Interviewer: The target is a DUF1871 domain-containing protein from Acinetobacter.

Target sequence: MNTEDKSDFFIHQLHEILLKDWDPKNIQKKPEFEDEYDSYIEDLLDIFAEENASQTQIVELLLYIEDTLSLKPNEKRAVSVADKIWQAFEEFIS

Starting antibody Fv, with heavy (HC) and light (LC) chains each numbered sequentially: VH: DVQLQESGPSLVKPSQTLSLTCSVTGDSVSSRFWSWIRKFPGNRLEYMGYVLYEDSARYNPSLKSRISITRDTSKNQYYLDLNSVTTEDTATYYCANQPLEYWGQGTLVTVSA VL: DIVLTQSPATLSVTPGNSVSLSCRASQSVNNRLHWYQQKSHESPRLLIKFVSEAASGIPSRFSGSGSGTDFTLSINSVETEDFGMYFCQQESFRTSTFGGGTKLEIK

Folding the sequences together gives this model.
């Protein structure tokens, strides 16, 4: 798999995790809103671009977004989703 | 409803530490992100940083060596400490939530000898 | 850092007319672009969040639009209570920035 294909697959994984596993607005079955979380992928990529990237930063990002959306932050979900995101990142860099 | 109220000194001497308190009612400081913003003479706003529970905080890079934002969940308060102030730190200081929907009334802090 | 440039710096308008305020970002910004109003001696007031979503209690004459680097706050039929400062904000997990503001004043 070339670099462009690996990157496309990683972005697809992030999209799917945010929509299907995180989904704080409960929109995953509404196709008109399928792209609702796509802007947050850029925040994740910014975390991964840093030398000190950590799974804790992903948890903090997810809780930050829930707060800015005026939703009650869900730490258990954030930890679980961050674990899946981190696993996808580890596959990407492997 | 969420209410925020700043308190602290209105006059601080250069080289001292500016310390402000934000008291929060209607919500818990432990479960949200809480911000400090300041407005300079001339109507320029500057986002200073935010804190979530514990000591996790993020700061404006221009202030990073001088700023600390912390909280006390037992008092439902969070704090701004800005070290080594100069006259350029004269501003109205606001506490706020995210996405800055609830703001305190603001407190003017003057840095003067 | 993302720089937000608001224009014009001052906008003079007769009540009843409509206006558009510009916020331009130095690089592409996601939907986390918010607009605030600040009248003299008051705290800022959230008007529009996420580019186009009106905050609670905001009159329908206020609307937001835009994408990428170009964003607009529109006020249809300006009322005397609307005069004051208007700021855009790029909100970010890393750091947020504000535009320099547009002063809306009576013509």
């Amino acid at each position: 798999m070339n670099t462009e294909d690996k990157s496309d697959f990683f972005i697809h994984q992030l999209h799917e995790i945010l929509l299907k596993d995180w989904d704080p607005k409960n929109i995953q079955k509404k196709p008109e809103f399928e792209d609702e979380y796509d802007s947050y992928i850029e925040d994740l990529l910014d975390i991964f671009a840093e030398e000190n990237a950590s799974q804790t930063q992903i948890v903090e990002l997810l809780l930050y977004i829930e707060d800015t959306l005026s939703l009650k932050p869900n730490e258990k979900r954030a930890v679980s989703v961050a674990d899946k995101i981190w696993q996808a990142f580890e596959e990407f860099i492997s | 409803d969420v209410q925020l109220q700043e308190s602290g000194p209105s006059l601080v001497k250069p080289s001292q530490t500016l310390s402000l308190t934000c008291s929060v009612t209607g919500d818990s400081v432990s479960s949200r992100f809480w911000s400090w913003i300041r407005k300079f003479p001339g109507n320029r706003l500057e986002y200073m940083g935010y804190v979530l529970y514990e000591d996790s905080a993020r700061y404006n890079p221009s202030l990073k060596s001088r700023i600390s934002i912390t909280r006390d969940t037992s008092k439902n308060q969070y704090y701004l400490d800005l070290n080594s102030v100069t006259t350029e730190d004269t501003a109205t200081y606001y506490c706020a939530n995210q996405p800055l929907e609830y703001w305190g009334q603001g407190t003017l802090v003057t840095v003067s000898a | 850092d993302i720089v937000l440039t608001q224009s014009p710096a001052t906008l003079s308008v007769t009540p009843g007319n409509s206006v558009s305020l510009s916020c331009r970002a130095s690089q592409s910004v996601n939907n986390r672009l918010h607009w605030y109003q600040q009248k003299s001696h008051e705290s800022p007031r959230l008007l529009i969040k996420f580019v186009s979503e009106a905050a609670s209690g905001i009159p329908s004459r206020f609307s937001g639009s835009g994408s990428g680097t170009d964003f607009t706050l529109s006020i249809n039929s300006v009322e005397t209570e609307d005069f004051g400062m208007y700021f855009c904000q790029q909100e970010s997990f890393r750091t947020s920035t504000f535009g320099g503001g547009t002063k809306l004043e009576i013509k």

Designer: All structures and binding outcomes here are computer predictions, not measurements.

Interviewer: Claim: the LC E91H mutant is a better predicted binder than the starting design. Agree or disagree?

Designer: Disagree; it is predicted to bind worse. In CDR-L3, E91 lies against target Y64 and hydrogen-bonds to it. Histidine keeps both interactions and adds a backbone hydrogen bond, so the contacts don't explain the decline. The starting design remains the current lead.

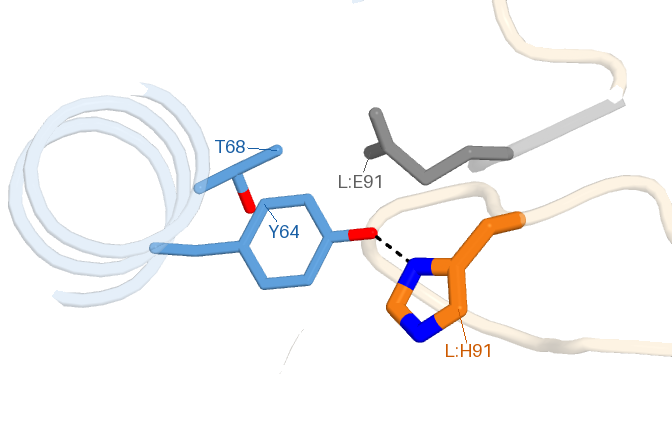
LC E91H near target Y64 and T68, with the old side chain gray, the new one orange and target residues blue. Dashes in these pictures mark polar contacts in a single prediction; the text goes by what most predictions agree on, which may be fewer bonds.

Interviewer: Is predicted binding enhanced by LC N30L + LC E91D + LC F93W?

Designer: No, it is greatly diminished. In the current lead, N30 in CDR-L1 hydrogen-bonds to target E42, E91 to target Y64, and F93 in CDR-L3 nestles among target I47, E60, L61 and Y64. Leucine cannot hydrogen-bond through its side chain, aspartate has less reach and tryptophan needs more room. Any could matter, but the mutant has no reliable docked structure to inspect.

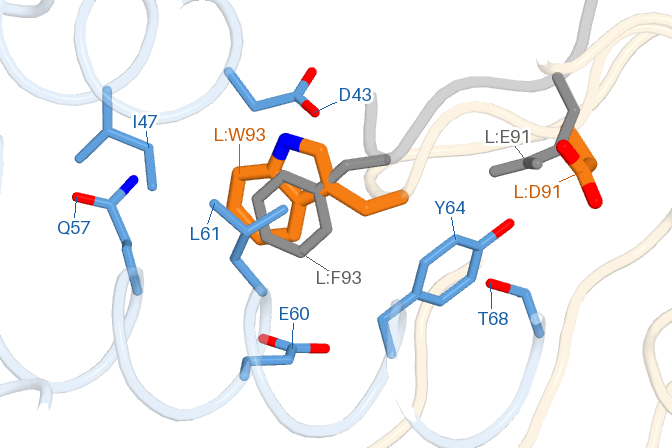
LC F93W and LC E91D, with target residues including I47, L61 and Y64.

Interviewer: Explain what HC Y50I + HC R58G + LC F93L does to predicted binding.

Designer: It severely impairs it. In CDR-H2, Y50 loses its contact with target Y64, and R58 its salt bridge to target E60. LC L93 still meets target E60, L61 and Y64 but no longer reaches I47. HC Y53 gains contacts, apparently too little to offset the combined loss of two aromatic rings and a charge pair.

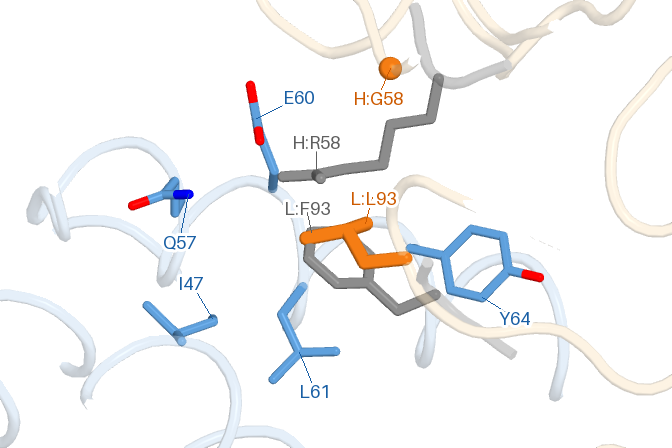
LC F93L and HC R58G, with target I47, E60, L61 and Y64.

Interviewer: Will HC F33Y + LC R32M + LC S92D let the binder engage the target more strongly in the model?

Designer: No, far less strongly. In CDR-H1, tyrosine keeps F33's contacts with target Y64 and D67 but loses L63. LC M32 trades a salt bridge with target D43 for contact with target Y64, I65 and T68. LC D92 gives up serine's backbone hydrogen bond to target Y64 and puts a negative charge near target D43. Repulsion is plausible, though the edits can't be separated.

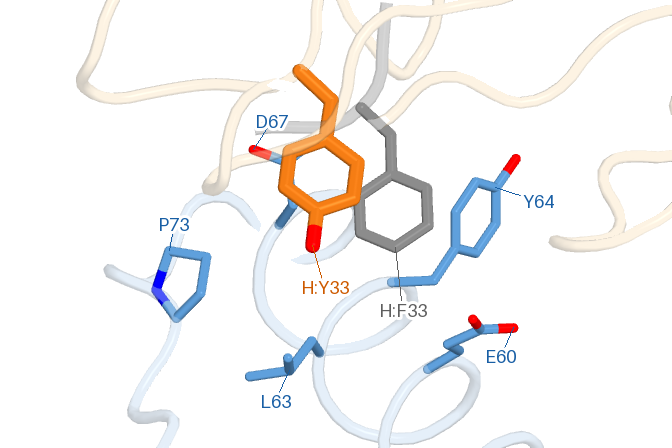
HC F33Y, with target L63, Y64 and D67.

Interviewer: Claim: HC R58T + LC N31L + LC S92V is predicted to beat the current lead. Agree or disagree?

Designer: Disagree; predicted binding is much worse, and the model finds no dependable placement. Threonine cannot replace HC R58's salt bridge to target E60. LC N31 has no lasting target contact to lose, while branched valine might disturb the backbone through which LC S92 bonds to target Y64. These remain guesses.

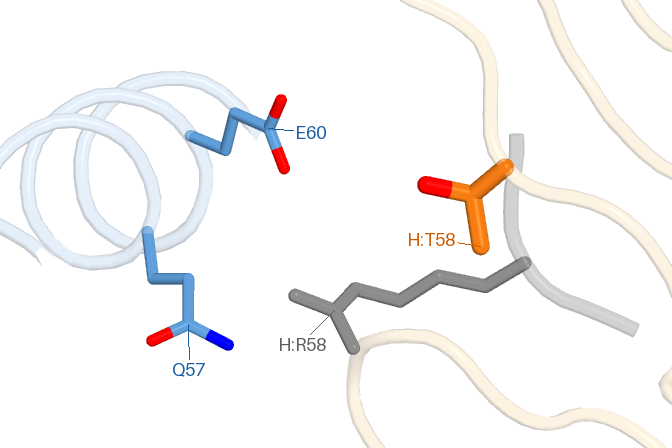
HC R58T, with target Q57 and E60.

Interviewer: Is modelled binding enhanced by HC Q98F + LC N30L + LC N31T?

Designer: No, it is diminished. Q98 in CDR-H3 only grazes target Y64, D67 and T68, whereas phenylalanine settles against Y64 and T68. LC L30 exchanges the hydrogen bond to target E42 for contact with target S39, and LC position 31 stays uninvolved. HC F33 also stops resting against target D67. The added hydrophobic contact may not repay what is lost.

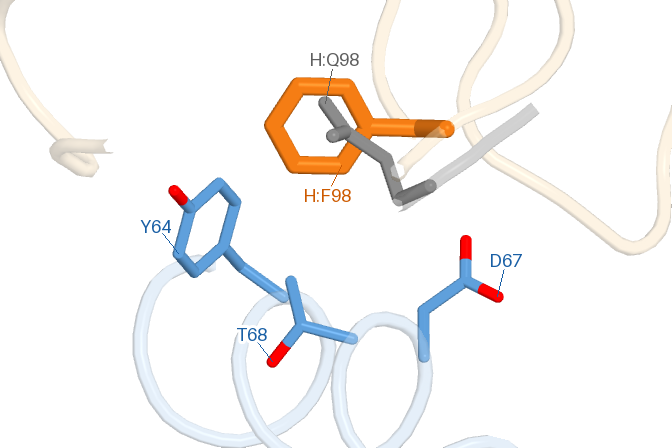
HC Q98F, with target Y64, D67 and T68.

Interviewer: Explain what HC Y50W + LC E91I + LC F93W is expected to do to binding.

Designer: It is expected to impair it. Both tryptophans keep their predecessors' contacts, and LC W93 also reaches target Q57. LC I91 still touches target Y64 but cannot hydrogen-bond to it, though HC Q98 now does. HC L52 leaves target E60. Perhaps the extra bulk shifts the fit.

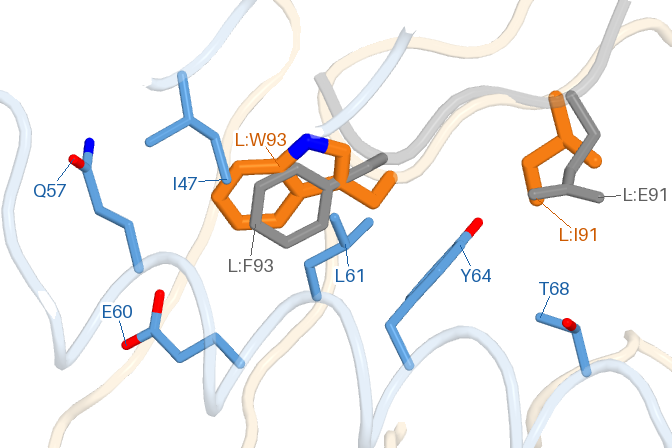
LC F93W and LC E91I, with target residues including Q57, L61 and Y64.

Interviewer: Will HC P99A + LC N31R + LC E91H give stronger predicted engagement?

Designer: Yes, stronger, and this mutant becomes the current lead. The edited residues themselves touch little. In CDR-H3, A99 only brushes target T68, where proline sat firmly. LC H91 just skims target Y64, and LC R31 makes no persistent contact. Elsewhere, HC Q98 gains a hydrogen bond to target D67 and HC F33 reaches target P73, while HC R32 loses its salt bridge to target D67.

Interviewer: How does that square with LC E91H alone?

Designer: Alone it lowers predicted binding, so its partners evidently matter. Removing proline may let CDR-H3 settle differently, and arginine may suit this acidic surface from a distance, but neither edit is isolated.

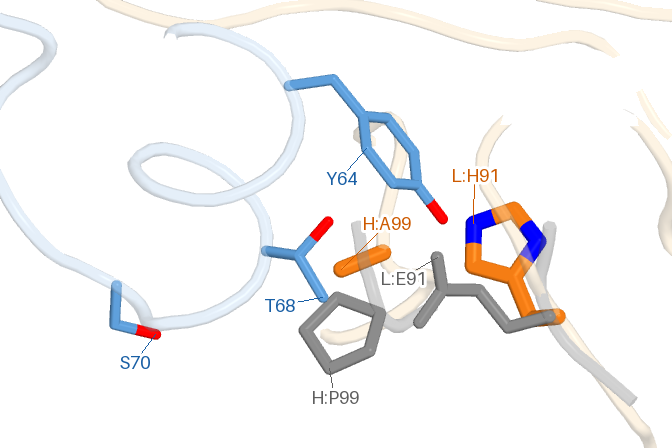
LC E91H and HC P99A, with target Y64, T68 and S70.

Interviewer: Claim: HC S56G + LC N30S + LC F50M improves on the current lead's predicted binding. Agree or disagree?

Designer: Disagree; it is predicted to bind worse. Glycine removes CDR-H2's serine hydrogen bond to target E60, and LC S30 loses asparagine's bond to target E42. In CDR-L2, F50 covers target T68 and L69, whereas methionine merely grazes target Y40. LC E53 also ends up near the like-charged target E36. The losses probably add up, and the current lead stays.

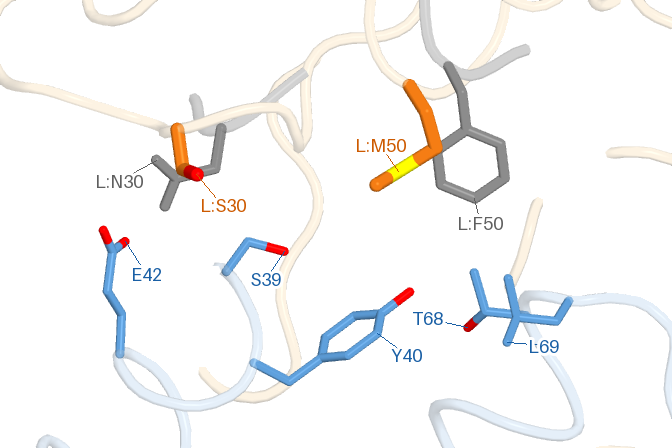
LC N30S and LC F50M, with target S39, Y40, E42, T68 and L69.

Interviewer: Is predicted binding enhanced by LC R32S?

Designer: No, it is essentially unaltered. This CDR-L1 arginine forms a salt bridge with target D43 and a hydrogen bond to the backbone of target S39. Serine makes neither. They may be worth little overall, since charged groups must give up favorable contacts with water to pair. The edit isn't kept.

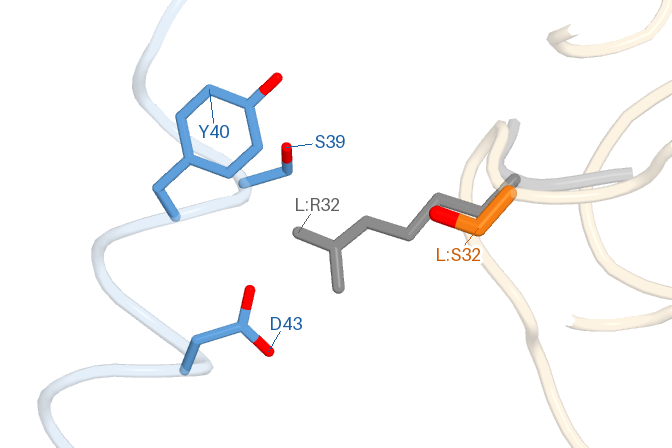
LC R32S, with target S39, Y40 and D43.

Interviewer: Explain what HC F33D + HC Y50Q + HC L52M does to modelled binding.

Designer: It impairs it. F33 spans target L63, Y64, D67 and P73, with a backbone hydrogen bond to D67, while aspartate only brushes target E60 and Y64. Q50 loses target Y64, and M52 hardly meets target E60. HC R32 regains its salt bridge to target D67, but that seemingly cannot replace the lost nonpolar contact.

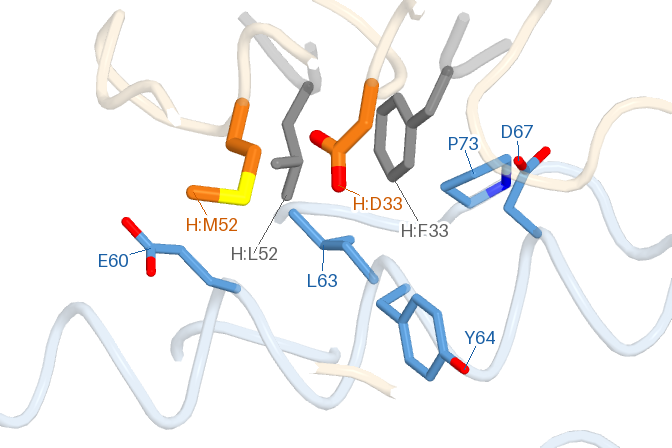
HC F33D and HC L52M, with target E60, L63, Y64, D67 and P73.

Interviewer: Will LC R94L let the binder engage more strongly, by prediction?

Designer: No, about as strongly. In CDR-L3, leucine preserves arginine's contact with target D46 but drops the salt bridge to E50, in a target loop. That charge pair also appears dispensable on its own. The current lead keeps R94.

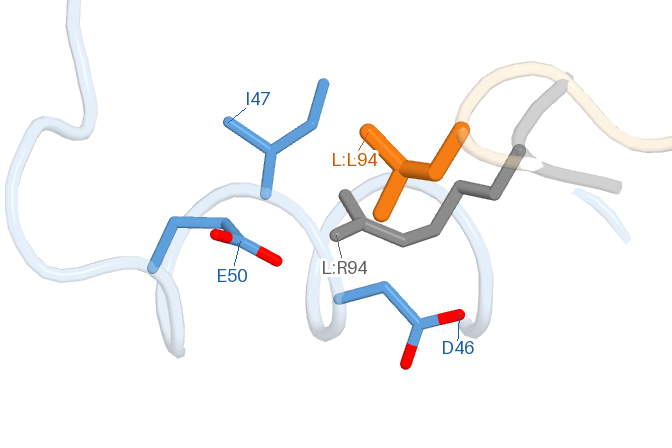
LC R94L, with target D46, I47 and E50.

Interviewer: Claim: the HC F33N mutant is a better predicted binder than the current lead. Agree or disagree?

Designer: Disagree; it is predicted to bind far worse. Asparagine loses all of phenylalanine's contacts and only grazes target E60. The effects spread: HC Y50 leaves target Y64, and HC Q98 loses its hydrogen bonds to target D67 and T68, although HC R32 pairs with D67 again. This single edit suggests that a nonpolar side chain here helps seat the surrounding loops.

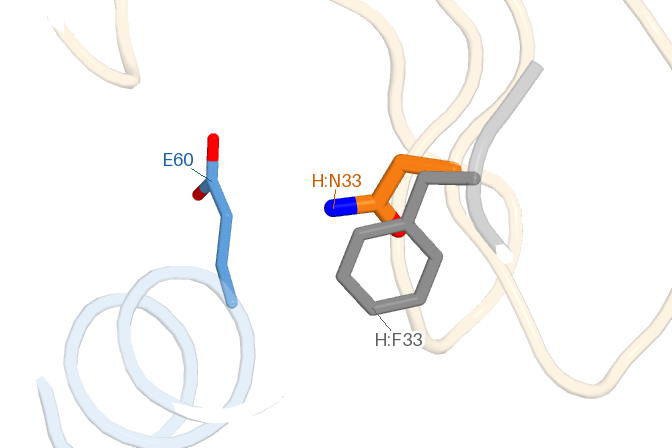
HC F33N near target E60, with the old binder laid onto the new pose.

Interviewer: Is computed binding enhanced by HC S31T?

Designer: No, it is about the same. Serine and threonine both just skim target P73 from CDR-H1, so the extra methyl group seems to find nothing useful. S31 stays.

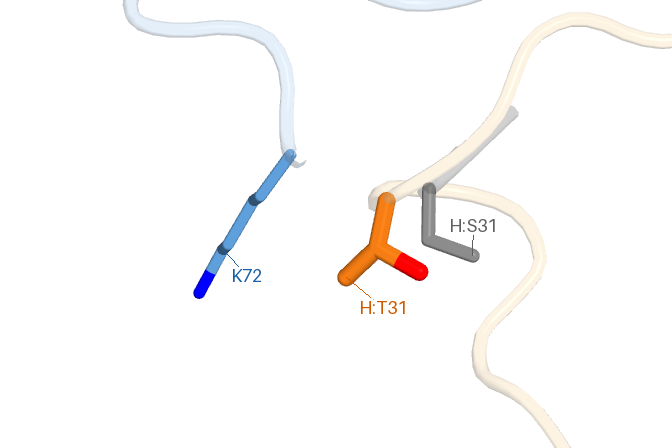
HC S31T, with target K72.

Interviewer: Explain what LC R32Y does to predicted binding.

Designer: It leaves it roughly unchanged. Tyrosine lies against target D43 and hydrogen-bonds to it, replacing the salt bridge and losing the bond to target S39. HC R58 and HC A99 gain some contact, while HC Y50, L52 and S56 lose theirs. As with serine, the positive charge seems optional, and the edit isn't adopted.

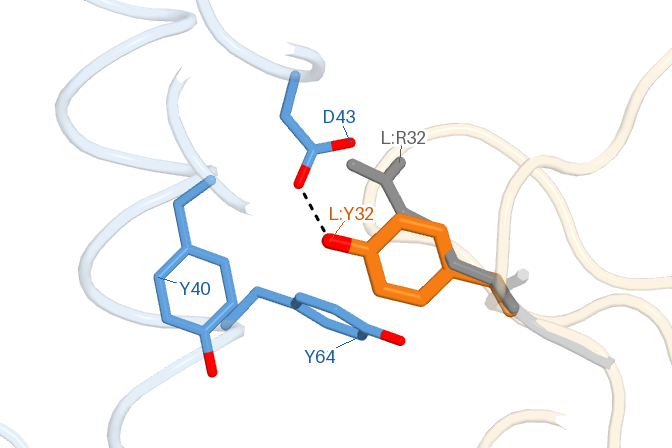
LC R32Y near target Y40, D43 and Y64, with the old binder laid onto the new pose.

Interviewer: Will HC E101L + LC F50E + LC F93L make modelled engagement stronger?

Designer: No, far weaker, with no trustworthy bound arrangement. Leucine cannot keep the hydrogen bond from E101 in CDR-H3 to target S70. Glutamate puts a charge where LC F50 covers target T68 and L69, and LC L93 offers less surface to the patch around target I47, L61 and Y64. Which matters most is unresolved.

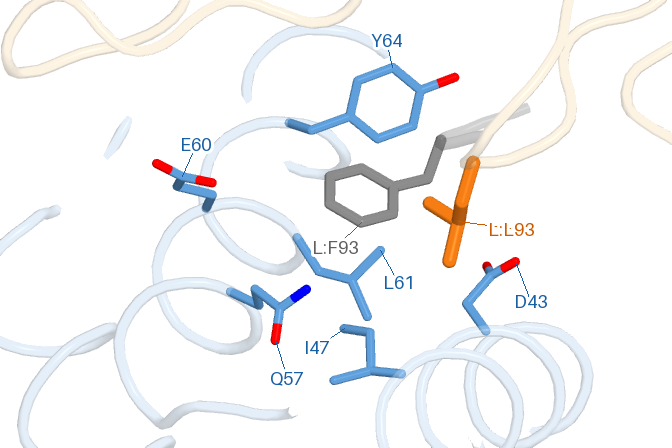
LC F93L near target I47, L61 and Y64, with the mutant laid onto the earlier design's pose.

Interviewer: Claim: HC F33L is predicted to bind better than the current lead. Agree or disagree?

Designer: Agree, it is predicted to bind better and becomes the current lead. Leucine keeps the backbone hydrogen bond to target D67 and the contacts with D67 and P73, while giving up target L63 and Y64. Fewer contacts don't explain a gain by themselves. Set beside asparagine, which is similar in size but polar, it suggests the site favors hydrophobic character without needing a ring.

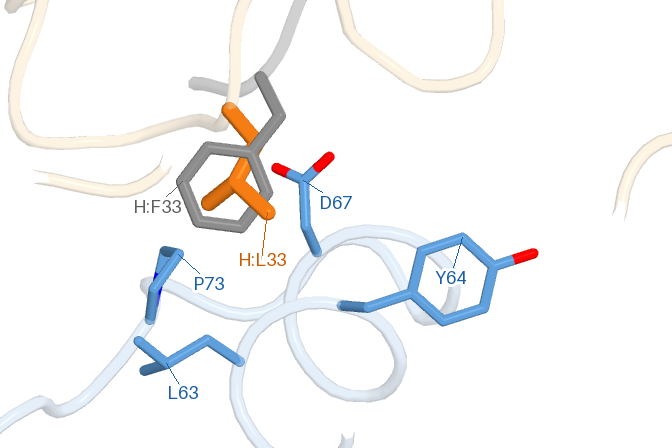
HC F33L, with target L63, Y64, D67 and P73.

Interviewer: Is predicted binding enhanced by LC L33Y?

Designer: No, it is essentially unaltered. Neither residue at this CDR-L1 position holds any contact with the target, and leucine stays.

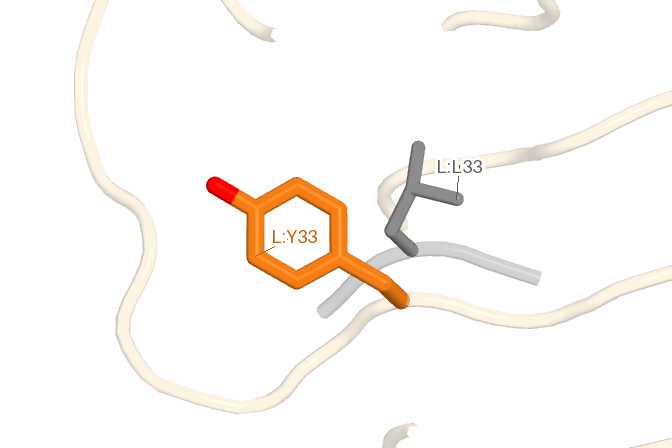
LC L33Y, with no target residue close enough to be drawn.

Interviewer: Which design is best overall?

Designer: The one carrying HC F33L + HC P99A + LC N31R + LC E91H. It is predicted to bind far better than the start, with a confidently modelled interface.

Its sequence is: VH: DVQLQESGPSLVKPSQTLSLTCSVTGDSVSSRLWSWIRKFPGNRLEYMGYVLYEDSARYNPSLKSRISITRDTSKNQYYLDLNSVTTEDTATYYCANQALEYWGQGTLVTVSA VL: DIVLTQSPATLSVTPGNSVSLSCRASQSVNRRLHWYQQKSHESPRLLIKFVSEAASGIPSRFSGSGSGTDFTLSINSVETEDFGMYFCQQHSFRTSTFGGGTKLEIK

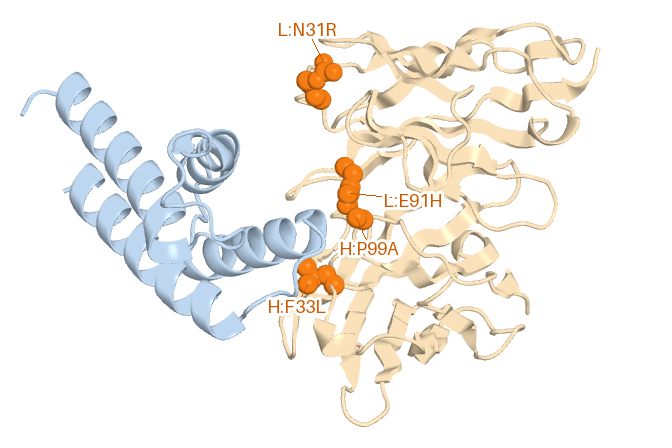
The whole final complex, with the target pale blue, the binder pale orange and side chains that differ from the start as orange spheres.

Interviewer: What does this target want from a binder?

Designer: The predictions favor nonpolar cover and well-placed polar partners along the helical stretch from target E60 to T68. The clearest preference is at HC 33, beside target D67 and P73, where leucine does better than phenylalanine and asparagine does far worse.

They also favor keeping the aromatic rings: LC F93 against target I47, L61 and Y64, HC Y50 against Y64, and LC F50 against T68. HC L52 and Y53 cover target L63. Among polar residues, HC S56 and R58 pair with target E60, and HC Q98 hydrogen-bonds to target D67 and T68. The evidence here is less direct, since these positions change only in combined edits, or not at all.

The salt bridges from LC R32 and R94 each appear optional, and the edits at HC 31 and LC 33 make little difference. The predictions argue against a small polar residue at HC 33 and, more tentatively, against new acidic side chains facing this acidic surface, extra bulk around target Y64, and stripping away the partners of target E60.